User: The target is the alkaline proteinase inhibitor/outer membrane lipoprotein Omp19 domain-containing protein from Hyphomicrobiales.

Target sequence: MVGSIMAGWAAAGSAAAQSTPPAAAEKLPEKMSGDAIKAAWFDGRPFTALSPDGTGFVMTFTPDGKSSRKPTEKKKGLTSATGFWRAIAEGYCSRWSGQNREKCFNVRPGPDKDTVVVRFGQQMMATWKR

Starting minibinder: SYTREERREQKRQKKIYKEAKKLMKELKKEAKKRGISARELYELVEDQIPDEIDNYLEFLLGMD

Here is the predicted structure of the unmutated complex.
């Protein structure tokens, strides 16, 4: 089972992993500082996070370093989670329950008003909107 | 709205995200058959997962 899956994924994933980052980094809006991210998003008020396929989560990040998320629609296999976050100079790091390691992200203004795009390195992970 | 290049990248990432969701479901099914957690099985095979798929998959598996 896993061997067949890995063979298919390796081909598709390798092509995707070898793609040039979007539109050269110099064309993207500047990264938000951790202080700016905290002020705009991590004040405990809920916001919507959209995954690349449009799946939505309502998220909160509170000033005490705690986070939570809940799917906007009930779907089998998707449940709520809690976690922790910390700001860094040009982004933030977080770890959700069930994850072994913290991951750090950059946040840049999105194409639509009042949105931001969250990336791991160059890879788009989510769009936040309020 | 996004530029042409950003729209292309968005579509590519959407496909990768869909592949990650498919892998999540397959890992959960296989782990159940083996009597281990999906996280345990993931750890055994993580080094074989392309990075961009793995980044989404790790998020998806963290949702217990």

Expert: Every structure and outcome here is a model prediction, not an experimental result.

User: In the first trial, does S1→I/N55→K undermine what the starting binder does well?

Expert: Yes, severely: the prediction finds no reliable pose. Binder S1 only grazes the target, but N55, in helix 3, hydrogen-bonds to target K103 and Q123 and rests against F120 and M125. Lysine is longer and brings a positive charge near K103, so it is the likelier culprit.

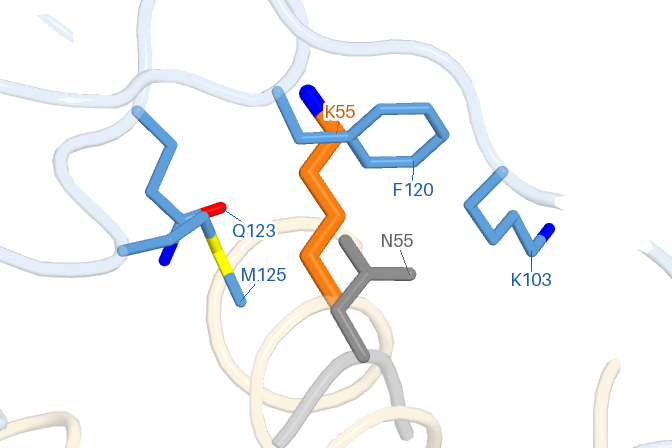
N55→K near target K103, F120, Q123 and M125, with the old side chain gray, the new one orange and target residues blue. In every panel, a dashed line is a polar contact in that particular model; only those that persist from model to model count as bonds in the text.

User: Would E5→R/Q10→Y/E52→D/Y56→P make the starting design a weaker binder?

Expert: Yes, far weaker as predicted, with no dependable pose. Binder Y56 lies against target P52, Q123 and M125. Proline removes that ring and lacks the backbone NH a helix needs, so it may distort helix 3. The swaps at binder Q10 and E52, which touch target M124 and Q123 respectively, could also contribute.

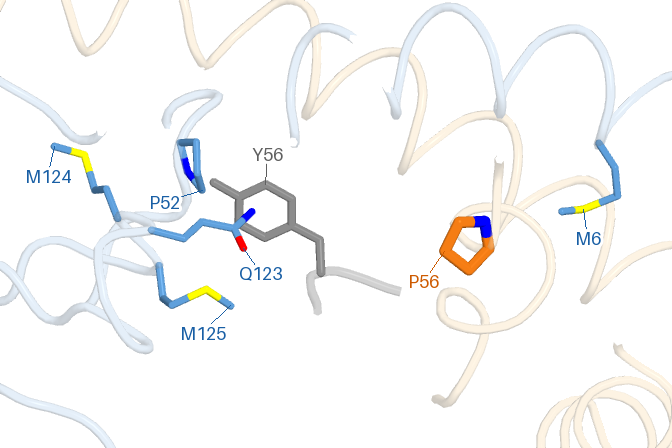
Y56→P, overlaid on the earlier pose, with target P52, Q123, M124 and M125.

User: Is Y17→W/K33→F/P50→V/E58→Y an upgrade?

Expert: No, a large predicted downgrade, and the placement becomes uncertain. Binder Y17, in helix 1, hydrogen-bonds to target S51 and lies along P52 and D53; tryptophan is bulkier and has no hydroxyl. Tyrosine at binder position 58 also cannot keep glutamate's salt bridge to target K103. Either change could matter.

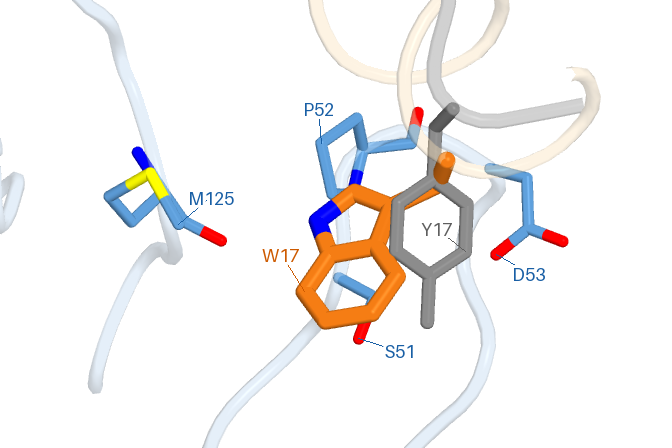
Y17→W, overlaid on the earlier pose, with target S51, P52, D53 and M125.

User: What does Q13→R/E43→I/P50→D/N55→D do to binding?

Expert: Decline, a steep one in the prediction, leaving no credible pose. Aspartate matches the size of binder N55 but cannot donate hydrogen bonds as its amide does. Binder Q13 and E43 hydrogen-bond to target Q123 and N100 respectively, so several polar pairings are disturbed at once.

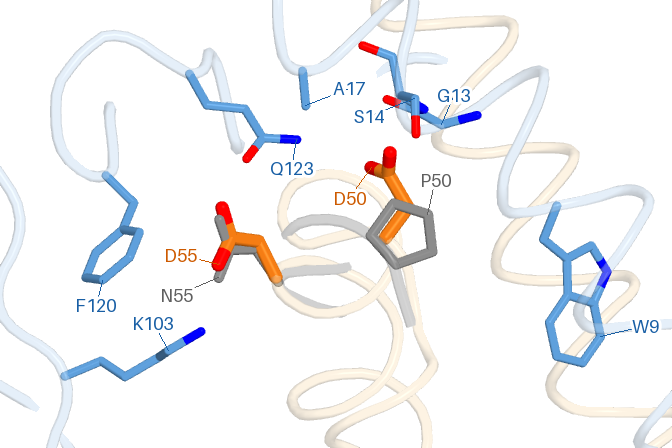
N55→D and P50→D, overlaid on the earlier pose, with target G13, S14, K103, F120 and Q123.

User: Is N55→Y/Y56→E beneficial, detrimental or neutral?

Expert: Strongly detrimental, by prediction; the binder finds no settled position. A large ring replaces the small amide beside target K103 and Q123, while a charge replaces the ring against target P52 and M125. Both plausibly fit poorly, though their effects cannot be separated.

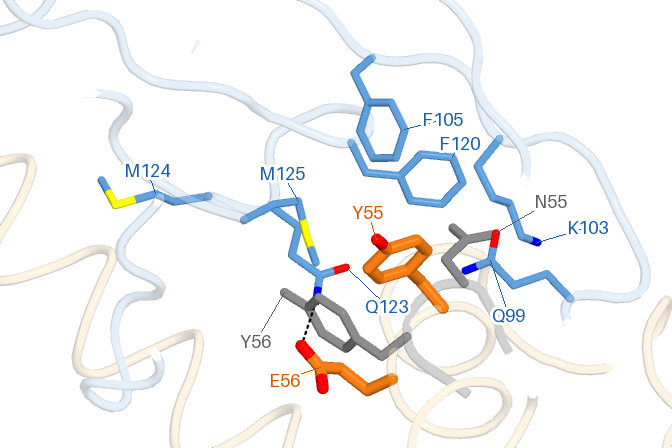
N55→Y and Y56→E with target K103, F120, Q123, M124 and M125.

User: Does E26→I/F59→I undermine the best design so far, still the starting one?

Expert: No, it is predicted to keep pace, and is not adopted. Binder I59 retains phenylalanine's contact with target F57 but loses R69, while binder I26 settles against target W9. The pose shifts: binder Y17 leaves target S51 and P52, and binder E6 gains a salt bridge to target R119. The gains may offset the losses.

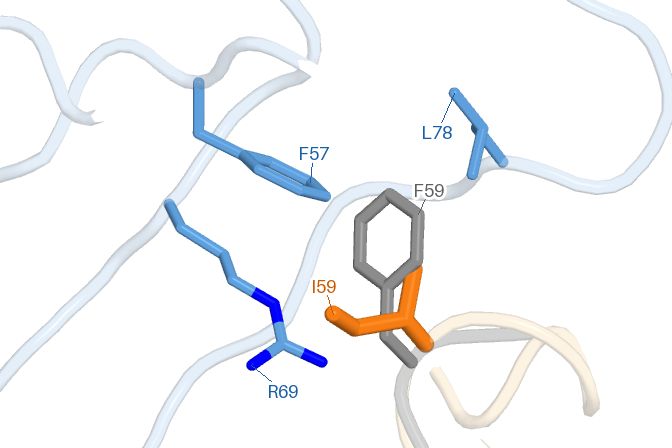
F59→I, with the old binder overlaid on the new pose, near target F57, R69 and L78.

User: Might L41→N/I53→V/G62→R/M63→K weaken binding?

Expert: Yes, binding is expected to weaken, and the pose is different. Binder M63 lies against target F57, R69 and L78, whereas K63 forms a salt bridge with target D53. Binder R62 now contacts target F57 and R69, bringing like charges together. That repulsion and the lost methionine packing may outweigh the new bridge.

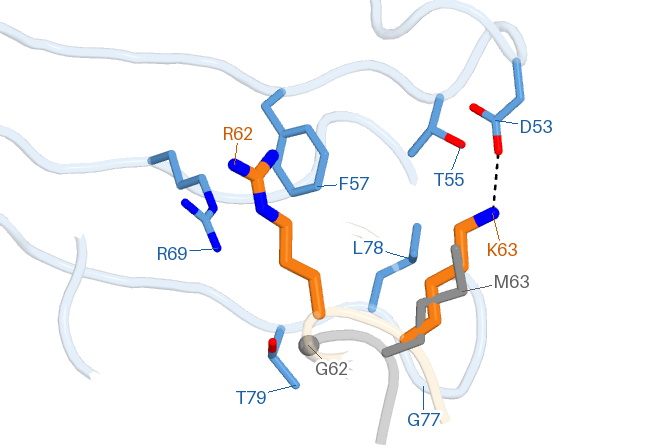
G62→R and M63→K, with the old binder overlaid on the new pose, near target D53, F57, R69 and L78.

User: Is I16→D/E30→Q an upgrade?

Expert: No, more of a predicted sidegrade, so it is left behind. Both helix 1 positions loosen their contact with the target's N-terminal stretch, 16 with A16 and 30 with M1, which suggests those contacts contribute little. Binder Q13 also trades its hydrogen bond to target Q123 for packing on M124.

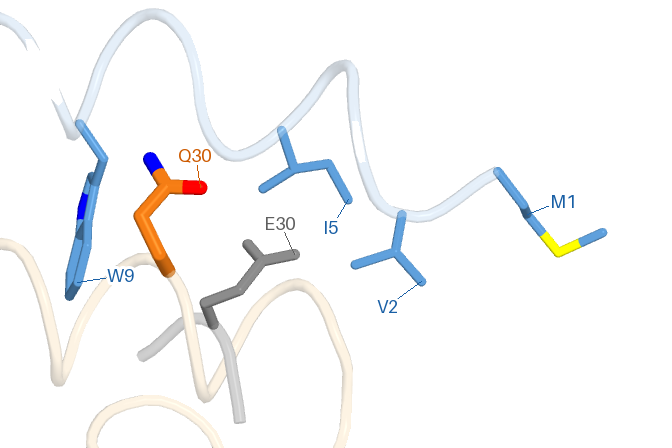
E30→Q with target M1, V2, I5 and W9.

User: What is the consequence of Y2→K/E19→R/L41→A/N55→E?

Expert: Decline, predicted to be large, with no trustworthy pose. Glutamate might seem a good partner for target K103, but it is longer than binder N55 and cannot donate hydrogen bonds. This site may need a compact, neutral amide, although N55 never changes alone, and here the ring of binder Y2 against target P111 goes too.

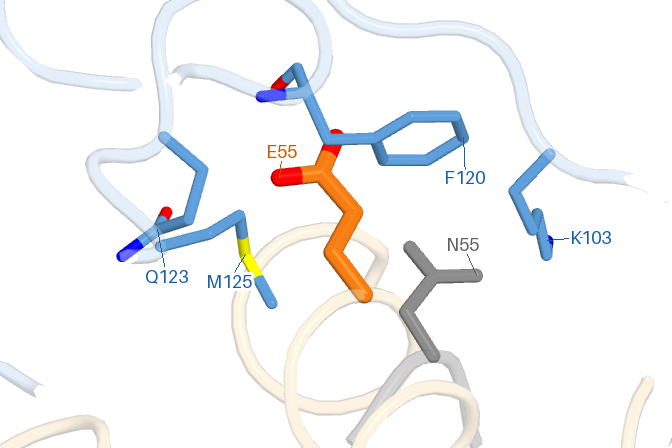
N55→E with target K103, F120, Q123 and M125.

User: Which label suits Q10→M/M63→Y: beneficial, detrimental or neutral?

Expert: Beneficial in the prediction, and it becomes the best design so far. Binder M10 contacts target M124 as glutamine does, but offers that nonpolar side chain a nonpolar partner. Near the binder's C-terminus, Y63 lies against target G98 instead of F57, R69 and L78. Binder Q13 also gains packing on target P52 and M124. Either swap could be responsible, and both carry forward.

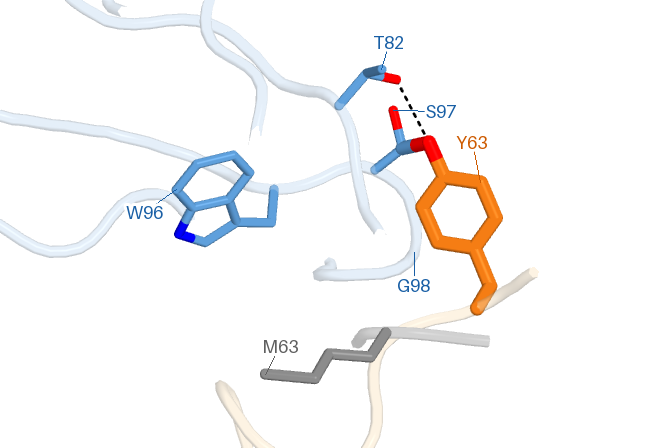
M63→Y, with the old binder overlaid on the new pose, near target T82, W96, S97 and G98.

User: Does Q13→E/Y17→K undermine what this design does well?

Expert: Yes, heavily, and no convincing pose is predicted. Binder Q13 and Y17, a helical turn apart, both lie against target P52, and hydrogen-bond to target Q123 and S51 respectively. Charged groups are costly to bury, which may outweigh any attraction between the lysine and target D53.

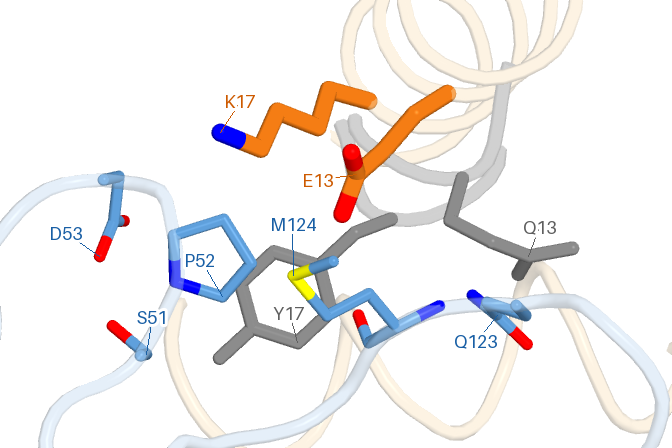
Q13→E and Y17→K with target S51, P52, D53, Q123 and M124.

User: Would Y2→W/E19→P/L23→R/E58→L give a weaker binder?

Expert: Yes, a much weaker one is predicted. Binder position 2 moves from target P111 to T127, position 23 loses target W9, and position 58 leaves target K103 to pack on W96 and Q99. Proline at 19 may bend helix 1, which would fit the shifted pose and binder Y17 losing target S51 and P52.

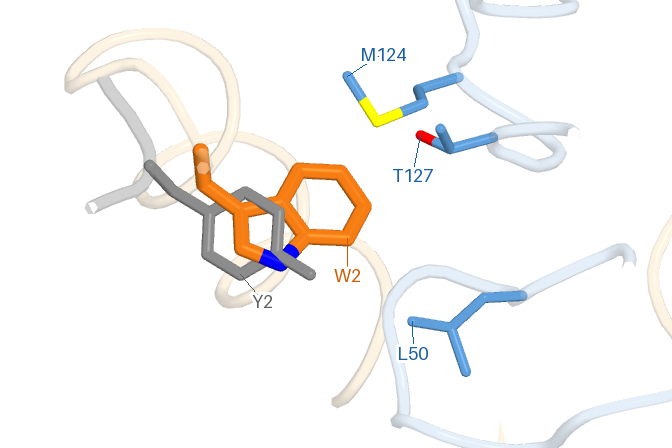
Y2→W, with the old binder overlaid on the new pose, near target L50, M124 and T127.

User: Is E5→S/I53→L/Y56→F/E58→D an upgrade?

Expert: Yes, a predicted upgrade, and all these swaps enter the best design so far. Binder D58 forms a salt bridge with target K103, which E58 only rests against in the preceding best, and hydrogen-bonds to target Q99. Binder F56 keeps target P52 and M125 while losing tyrosine's bond to the M124 backbone, suggesting the ring matters more than the hydroxyl. Binder S5 removes a negative charge near target E26, and L53 makes no lasting contact. No single swap can take the credit.

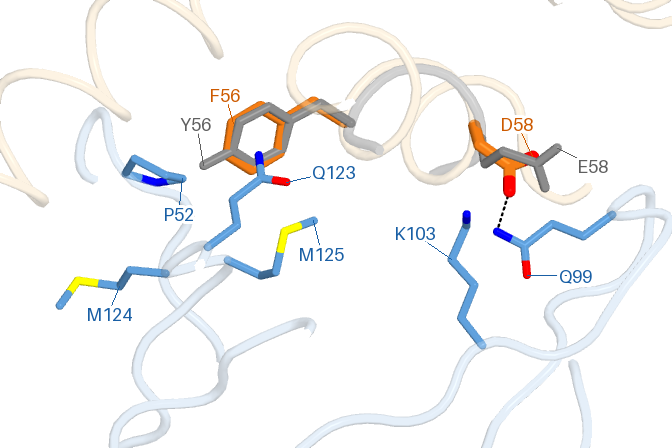
Y56→F and E58→D with target P52, Q99, K103, M124 and M125.

User: How would you sum up Y17→R/K21→L/K28→P/R39→Y?

Expert: Decline, and the modelled drop is large. The pose shifts, with binder R17 reaching target M124 and M125 but giving up S51 and P52. Binder L21 cannot keep lysine's salt bridge to target D53, and P28 may disrupt helix 1. Binder Y39 hydrogen-bonds to target N100 instead of G98, apparently without compensating.

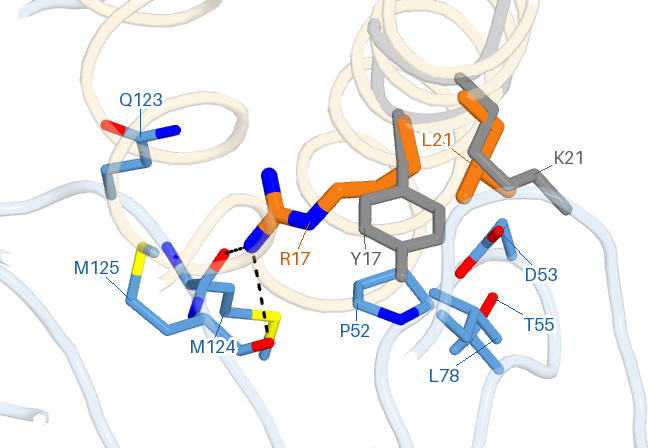
Y17→R and K21→L, with the old binder overlaid on the new pose, near target P52, D53, M124 and M125.

User: Would you call Q13→M/I49→L/E52→K/F59→E beneficial, detrimental or neutral?

Expert: Highly detrimental as modelled, with no clear pose. Binder F59 sits against target F57, M59, R69 and W96, a largely nonpolar patch. Isoleucine is tolerated at that position in an earlier variant, but glutamate would probably bury a charge. Reversing the charge of binder E52, beside target Q123, may also hurt.

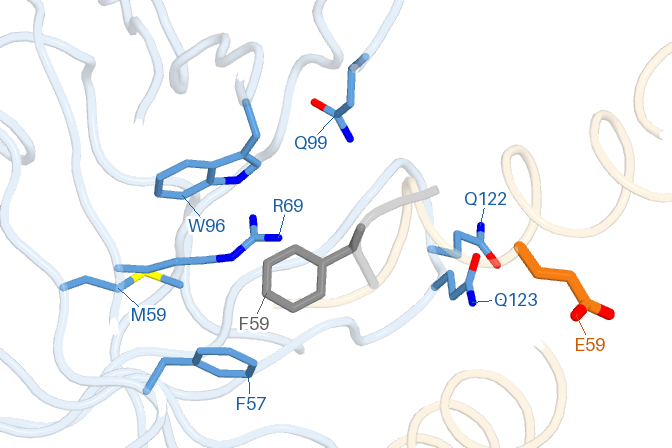
F59→E, overlaid on the earlier pose, with target F57, M59, R69 and W96.

User: Does Q13→M/V45→I undermine the best design so far?

Expert: No, it keeps pace in the prediction and is not retained. Binder M13 still lies against target P52 and Q123, though it loses the hydrogen bond and the M124 contact. Binder I45 gains contact with target W9. That hydrogen bond therefore looks dispensable, and Q13→M alone is unlikely to explain the previous trial.

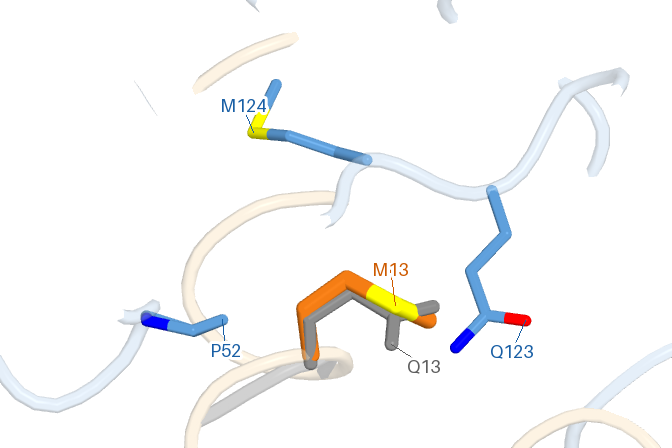
Q13→M, with the old binder overlaid on the new pose, near target P52, Q123 and M124.

User: Can you tell me whether K14→M/R39→E weakens binding?

Expert: Yes, it is predicted to. Binder M14 keeps the contacts with target P52 and D53, though without a positive charge near that aspartate. In helix 2, E39 cannot replace arginine's hydrogen bond to the target G98 backbone. Binder D58 also loses its salt bridge to target K103, and Y63 leaves target S97, so the grip around that loop may be loosening.

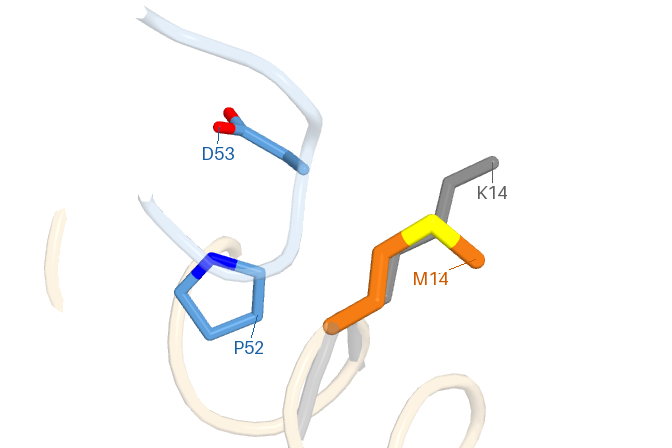
K14→M, with the old binder overlaid on the new pose, near target P52 and D53.

User: Is T3→Y/R4→H/Y17→M/E52→Y an upgrade?

Expert: No, a large computed downgrade. Binder M17 touches target S51 and D53 but loses the hydrogen bond and the P52 contact. Binder Y3 reaches target P111 and Y52 reaches target G13 and A17, yet the pose shifts and binder F59 loses target M59. Removing Y17 is a plausible cause, though the other swaps may share the blame.

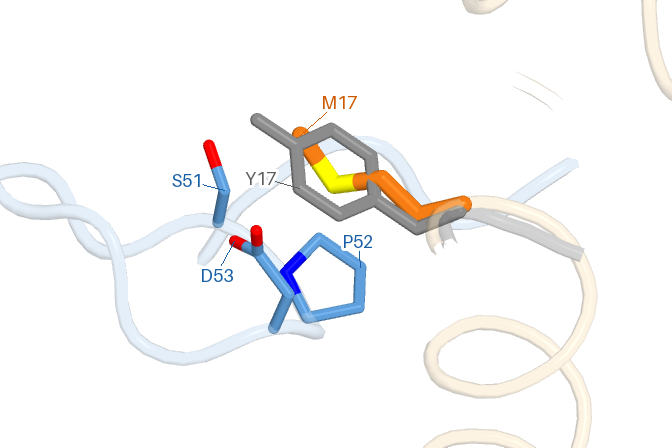
Y17→M, with the old binder overlaid on the new pose, near target S51, P52 and D53.

User: Which design is best overall, and what does this target want?

Expert: The best carries E5→S/Q10→M/I53→L/Y56→F/E58→D/M63→Y. It is predicted to bind far better than the start, with a confidently modelled interface.

Final sequence: SYTRSERREMKRQKKIYKEAKKLMKELKKEAKKRGISARELYELVEDQIPDELDNFLDFLLGYD

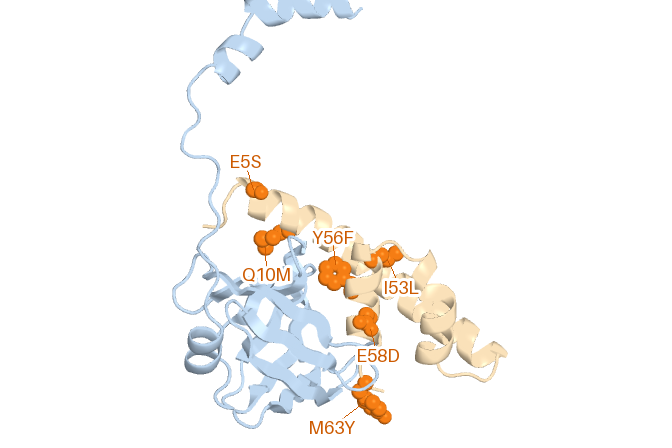
The final complex, with the target pale blue, the binder pale orange and side chains differing from the start as orange spheres.

On binder helix 3, the predictions favor asparagine at 55 for target K103 and Q123, an aromatic ring at 56 against P52 and M125, aspartate at 58 for K103 and Q99, and a hydrophobic side chain at 59 against F57. Beyond the helix, they favor tyrosine at 63 beside target S97.

On helix 1, they favor methionine at 10 against target M124, uncharged glutamine or methionine at 13, tyrosine at 17 along target S51 and P52, and lysines at 14 and 21 near D53. On helix 2, they favor arginine at 39 for the target G98 backbone.

They disfavor replacing binder N55 or Y17, putting charges at 13, 56 or 59, and placing proline inside a helix. Because every trial combines swaps, each of these preferences is an inference.